User: What is the target, and where does the binder sit on it?

Target sequence: MNRSSLLTASITRTPITLDVGYLRVTLPHQIQAVLPMSSVQEVIAHPIHHITAIPNMPVSVLGLMNRRSQLLWLVDLANLLGIGGLELNSQTQSIVILKHNSLLVGCAVSAVEGMVQLTPDEFQAVPNHVPSSLLPYLRGCVVREENLLLILNPNAILQSPVLQL

Starting binder: DEEEEEREKAKEQIKAIMRVLGEIKEEIEEDDDDEDDEEKYREFIKQIKLVFSFMTKYFKKHGGNGSYVARVLLRVLEKFLQ

Backbone model:
Amino acid sequence: MNRSSLLTASITRTPITLDVGYLRVTLPHQIQAVLPMSSVQEVIAHPIHHITAIPNMPVSVLGLMNRRSQLLWLVDLANLLGIGGLELNSQTQSIVILKHNSLLVGCAVSAVEGMVQLTPDEFQAVPNHVPSSLLPYLRGCVVREENLLLILNPNAILQSPVLQL
Amino acid sequence: DEEEEEREKAKEQIKAIMRVLGEIKEEIEEDDDDEDDEEKYREFIKQIKLVFSFMTKYFKKHGGNGSYVARVLLRVLEKFLQ
């Protein structure tokens, strides 16, 4: 272990408070969900016409895009989660770019609502009325201001069998 | 017949992928800033590997020309490194 790593860990003072910041998003059917900010590289609005569709791909895969000279897969998150696809009504699309290890995947969502702070002791078991297709992708849920927020698991999303078909 | 139809579908996929890869490669080369060209290519290669892995798994399941598409993408990647 080098000394540089030890000093960095000491300076950050937050190695165990990893996921207190969450990005709140809206999915179809007014479903509210959150993603840990530690997995979010960037949030963008991107023109739909600049997405290059790849023929004969799963319907969840919207295509490829060039983001600042970087190749990025674009995925319809709601479709991947099994709750139906996005309605692409506008010229631009809200995209949450997830990072896991060195991989970047753009997730299209209905809207990005902002940030919320959550702690793991606020997490509750998922209610029975939540669509069962979501369960493999959830860490839990939390109720905030009478809204049910579904806590998404980025690793489960990136390892989804839908993407590995 | 069916094998020929799958090859035509694979050609369409390759064309779409090559268009995007070509745009990115040209943008990297037009940026004459000498700093970190190797790092830009490394990130580019990582994203190509994601596409490559996804398509390879998809075509293994469907039997068609998945190996062909995967081999073409790998050769394109190798040429970008030269």

Advisor: The target is a CheW-like domain-containing protein from an unclassified Alkalinema, possibly just one domain of it. Its site combines the hydrophobic strand residues L71 and W73 with loops around P55, S69, S102 and L163. The 82-residue minibinder lays two helices across this surface. All structures and effects on binding here are computed, and none has been measured.

User: What do Q13W, A16Q, E43L and K61L do in the first trial?

Advisor: Predicted affinity decreases, so the start remains the baseline. Binder Q13, in helix 1, lies against target I54 and P55 and hydrogen-bonds to the P55 backbone. Tryptophan may fit poorly there, but the variant has no reliable pose, and no single mutation can be blamed.

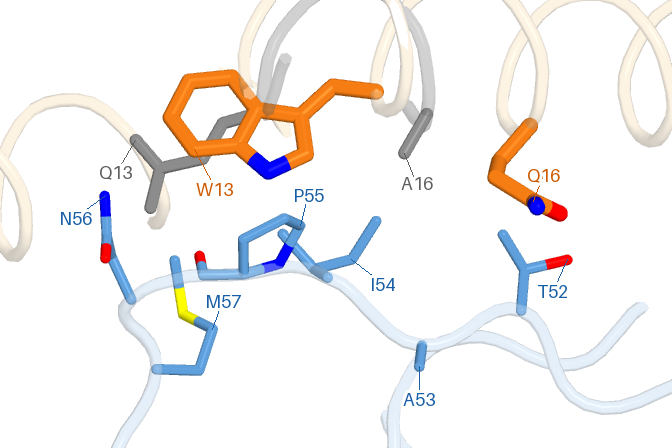
Q13W and A16Q near target I54, P55 and N56, with old side chains gray, new ones orange and target residues blue. The close-ups each come from a single predicted structure, whose polar contacts are dashed; the text follows the consensus of the predictions, so the two can differ.

User: What about A16V with Q47R?

Advisor: The pair is predicted to be deleterious. In the baseline, binder A16 grazes the target's T52 to P55 stretch, and Q47, in helix 2, rests on target L71. Larger side chains might crowd these spots, though the variant's placement is uncertain.

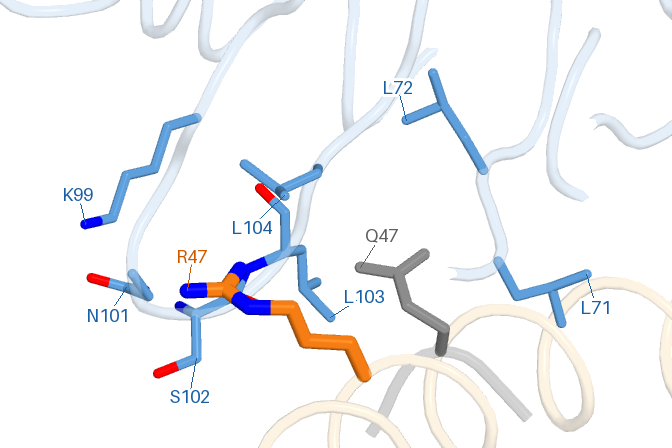
Q47R, overlaid on the baseline pose, near target L71, S102 and L104.

User: And E27S with Q47Y?

Advisor: Predicted affinity decreases sharply. Binder E27 hydrogen-bonds to target N66 and S69, which serine may be too short to reach, while tyrosine adds bulk beside target L71. Without a dependable pose, both explanations are tentative.

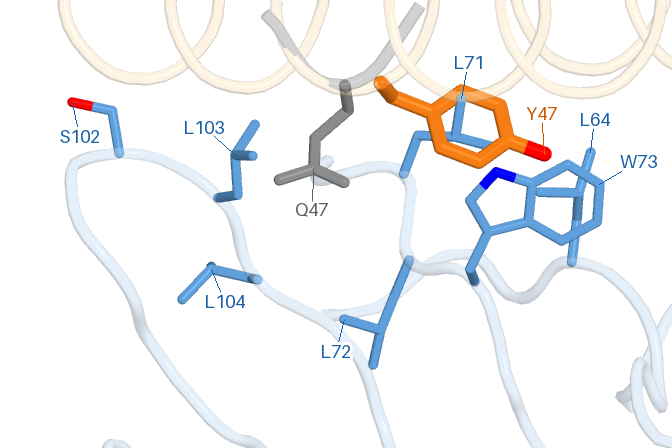
Q47Y, overlaid on the baseline pose, near target L71, W73 and L103.

User: How do L21Y, E27R and L50S fare?

Advisor: They are predicted to be deleterious. Binder L21 only brushes target L71, and L50 has no consistent partner. Arginine cannot accept hydrogen bonds as E27 can, a possible cause, but the new contacts are unresolved.

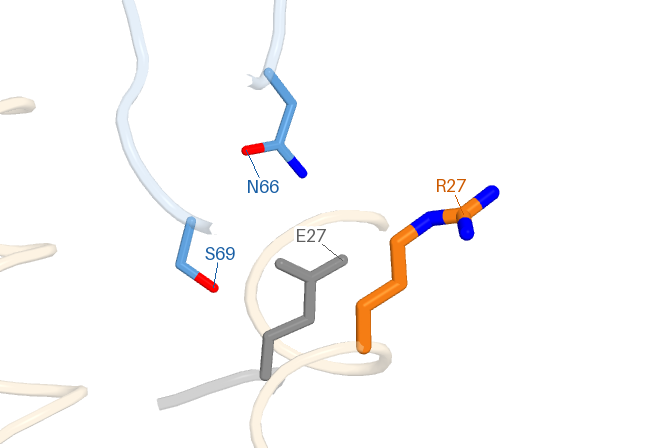
E27R beside target N66 and S69.

User: What happens with E12P and Y58Q?

Advisor: Predicted affinity increases, and this becomes the baseline. Binder E12 hardly reached target P55, whereas proline settles against it, plausibly a good match of nonpolar rings. Binder Y58 bonded to the target's N56 backbone and lay against N56, P58 and L165; glutamine only skims M57, P58 and L163. The proline contact may outweigh that loss, but the trial does not separate the mutations.

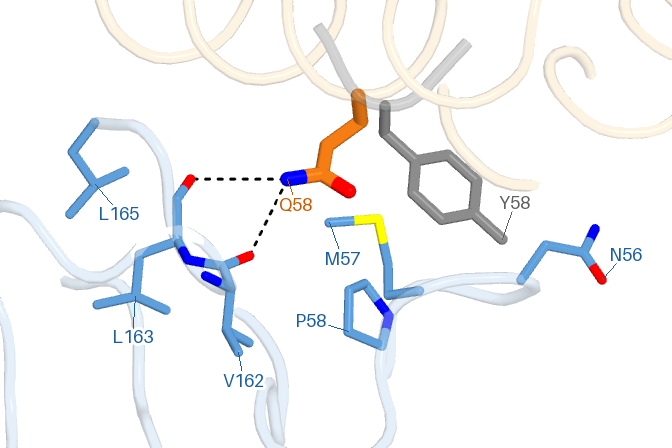
Y58Q among target N56, M57, P58 and L163.

User: What about P12V, I24T and F54N?

Advisor: This trial is predicted to be strongly deleterious. In the baseline, binder F54 nestles among target M57, W73, L163 and L165, I24 covers N66, S69 and L71, and P12 meets P55. Smaller, polar residues at 24 and 54 probably sacrifice hydrophobic burial, although no trustworthy pose emerges.

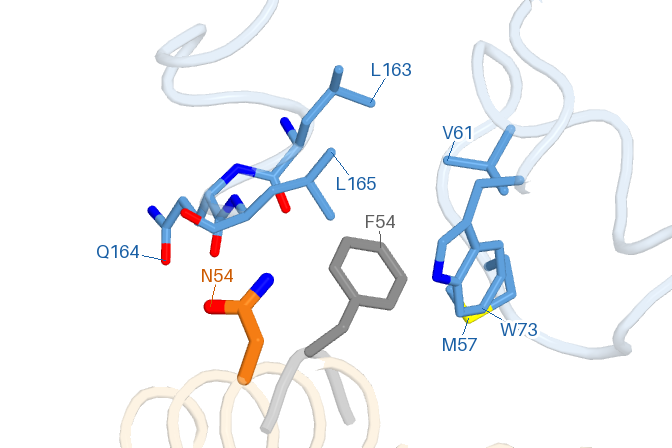
F54N, overlaid on the baseline pose, near target M57, W73 and L163.

User: And P12M, R19Y and K61I?

Advisor: Predicted affinity decreases. Methionine still meets target P55, binder position 19 still grazes T52, and position 61 loses only a faint touch on Q164. These contacts do not explain the decline.

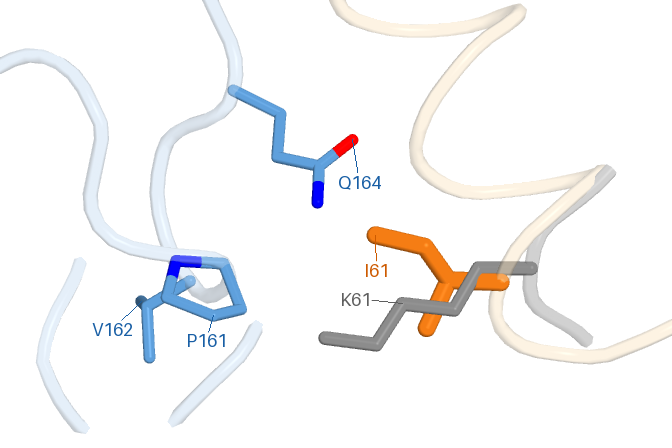
K61I near target P161, V162 and Q164.

User: What comes of K9I, E43D and L50H?

Advisor: Predicted affinity increases greatly, and all three enter the baseline. Binder I9 sits against target N56, which lysine scarcely touched. Binder H50 meets target L103 and L165 where leucine met S102, and position 43 shifts its light contact from Q70 to S102. Binder K46 and Q47 gain hydrogen bonds to the backbones of target N101 and L104 respectively, while E27 loses one to the S69 backbone. Helix 2 may be better seated, but the credit belongs to the set.

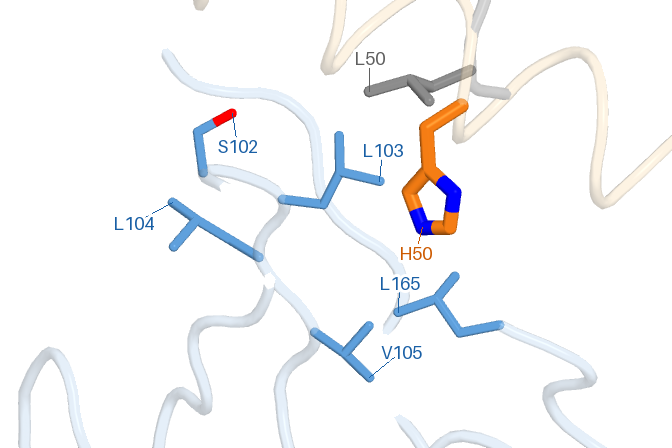
L50H near target S102, L103 and L165.

User: How about K46E with Q47S?

Advisor: The pair is predicted to be neutral, so the baseline stands. Binder E46 gives up lysine's hydrogen bonds to target N101 and S102. Binder S47 loses target L104 but keeps the L71 backbone bond and tucks against Q70 and L71. New contacts elsewhere, including binder V51 with target L64, may offset the losses.

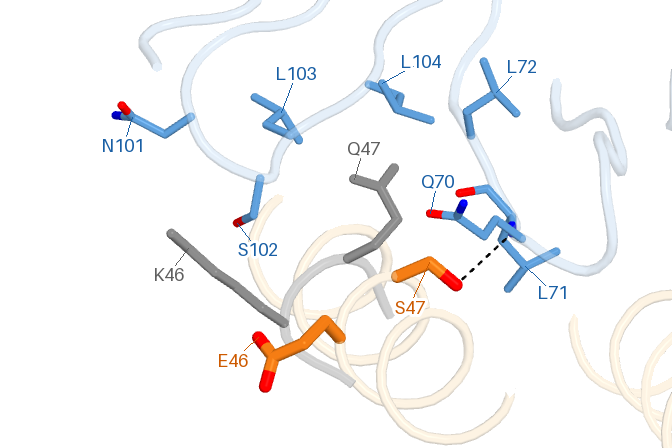
Q47S and K46E near target Q70, L71, N101 and S102.

User: What do E6Q, Q47S, K57R and G63F do?

Advisor: Together they are predicted to be beneficial, making a new baseline. Binder K57 merely brushed target Q164; arginine hydrogen-bonds to the L163 and Q164 backbones and lies along Q164 and L165. Its guanidinium group suits exposed carbonyls, so it is a plausible contributor, though not isolated. Binder S47 again tucks against target Q70 and L71, while positions 6 and 63 have no lasting target contact before or after.

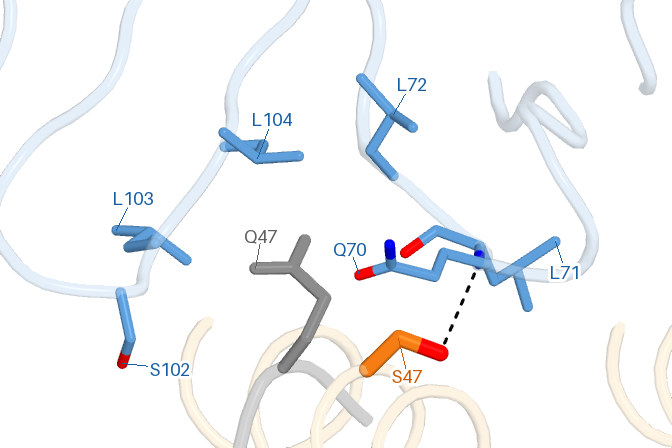
Q47S near target Q70, L71 and L104.

User: And D43N with K46H?

Advisor: Predicted affinity is essentially unchanged, and neither is kept. Binder N43 rests on target Q70 as aspartate did, and H46, like lysine, only grazes S102. Neither original charge appears essential.

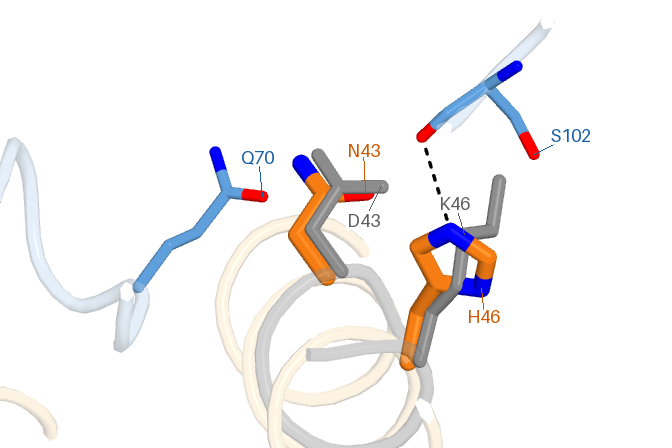
D43N and K46H beside target Q70 and S102.

User: What about A16G and H62Q?

Advisor: These are predicted to be deleterious. Binder position 16 stays in light contact near target I54, and 62 stays off the interface. Elsewhere, binder K61 loses its bond to the target's P161 backbone, while I17 gains contact with L64. Glycine may loosen helix 1, but the contacts offer no clear cause.

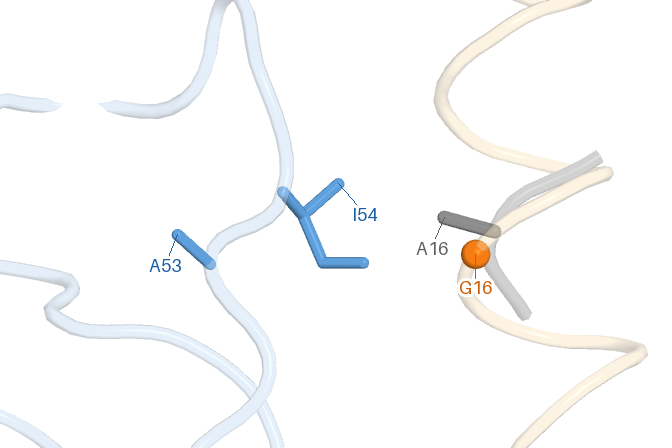
A16G beside target A53 and I54.

User: How do D43K, S47K, H50F and F54M fare?

Advisor: Predicted affinity decreases steeply. Binder K43 lets go of target Q70, and K47 bonds to the backbone of S69 instead of L71. Binder F50 adds contact with target L72 and W73, but M54 keeps only W73 and L163, losing M57 and V61. The added ring apparently cannot compensate for the combined losses.

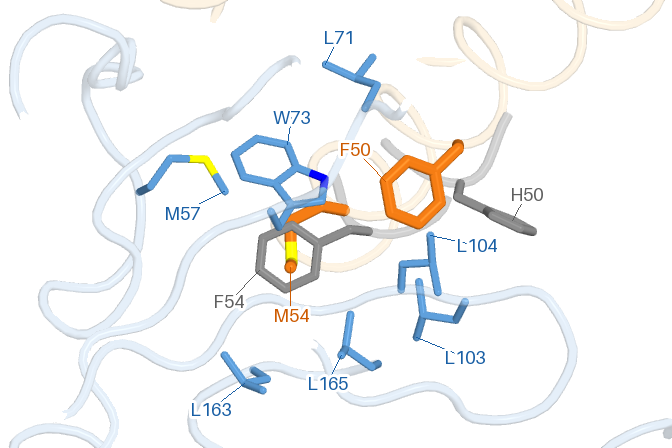
F54M and H50F near target M57, W73, L103 and L163.

User: And Q13A, A16G and K46E?

Advisor: The combination is predicted to be deleterious. Binder Q13 hydrogen-bonds to the backbones of target P55 and N56, whereas alanine simply touches P55. Positions 16 and 46 remain marginal. Losing the amide is a likely cost, though A16G also appeared in an earlier unfavorable trial.

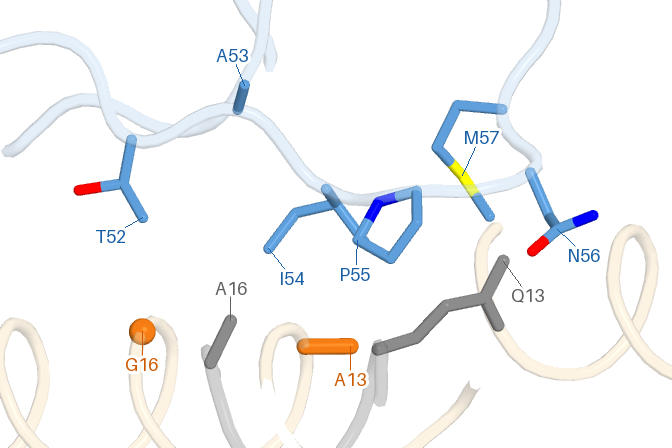
Q13A and A16G near target I54, P55 and N56.

User: What happens with I17V, I24K, E27M and R57Q?

Advisor: Predicted affinity decreases. Binder V17 gains firmer contact with target I54, and K24 adds hydrogen bonds to N66 and the R68 backbone. However, binder M27 loses the bonds to target N66 and S69, and Q57 loses those to L163 and Q164. These losses probably outweigh the gains.

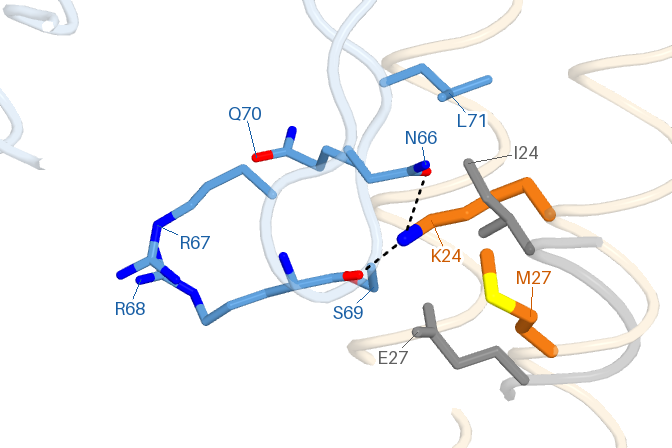
I24K and E27M near target N66, R68 and S69.

User: Which design is best overall?

Advisor: The standing baseline, whose predicted affinity is far above the start's. It carries E6Q, K9I, E12P, E43D, Q47S, L50H, K57R, Y58Q and G63F.

Final sequence: DEEEEQREIAKPQIKAIMRVLGEIKEEIEEDDDDEDDEEKYRDFIKSIKHVFSFMTRQFKKHFGNGSYVARVLLRVLEKFLQ

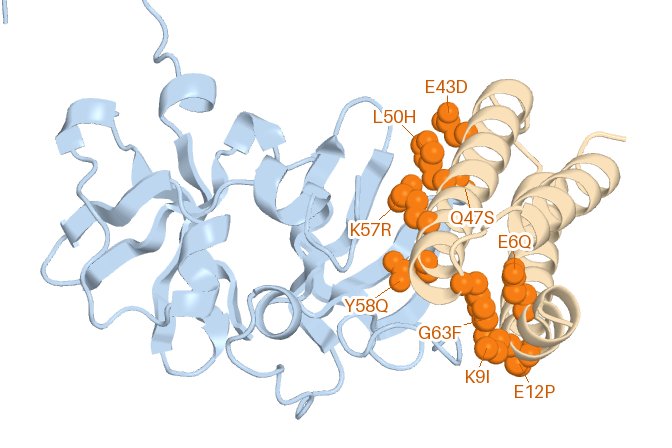
The whole final complex, with the target pale blue, the binder pale orange and side chains that differ from the start as orange spheres.

User: What does this target want from a binder?

Advisor: The predictions favor a hydrophobic center edged with hydrogen bonds, though the mutations came in groups, so individual roles are inferred. At the center, the binder's aromatic F54 fits among target M57, V61, W73 and L163, while aliphatic V20, L21, I24 and V51 surround target L71.

On helix 1, they favor nonpolar I9 and P12 against target N56 and P55, the Q13 amide bonding to that loop's backbone, and the E27 carboxylate facing N66 and S69. On helix 2, they favor serine or glutamine at 47 for the target's L71 backbone, H50 beside L103, and R57 reaching the L163 and Q164 backbones. Binder position 46 appears tolerant.

The predictions argue against replacing F54, removing the hydrogen-bonding groups at 13, 27 or 57, exchanging A16 for glycine or larger residues, and putting long basic or aromatic side chains at 47.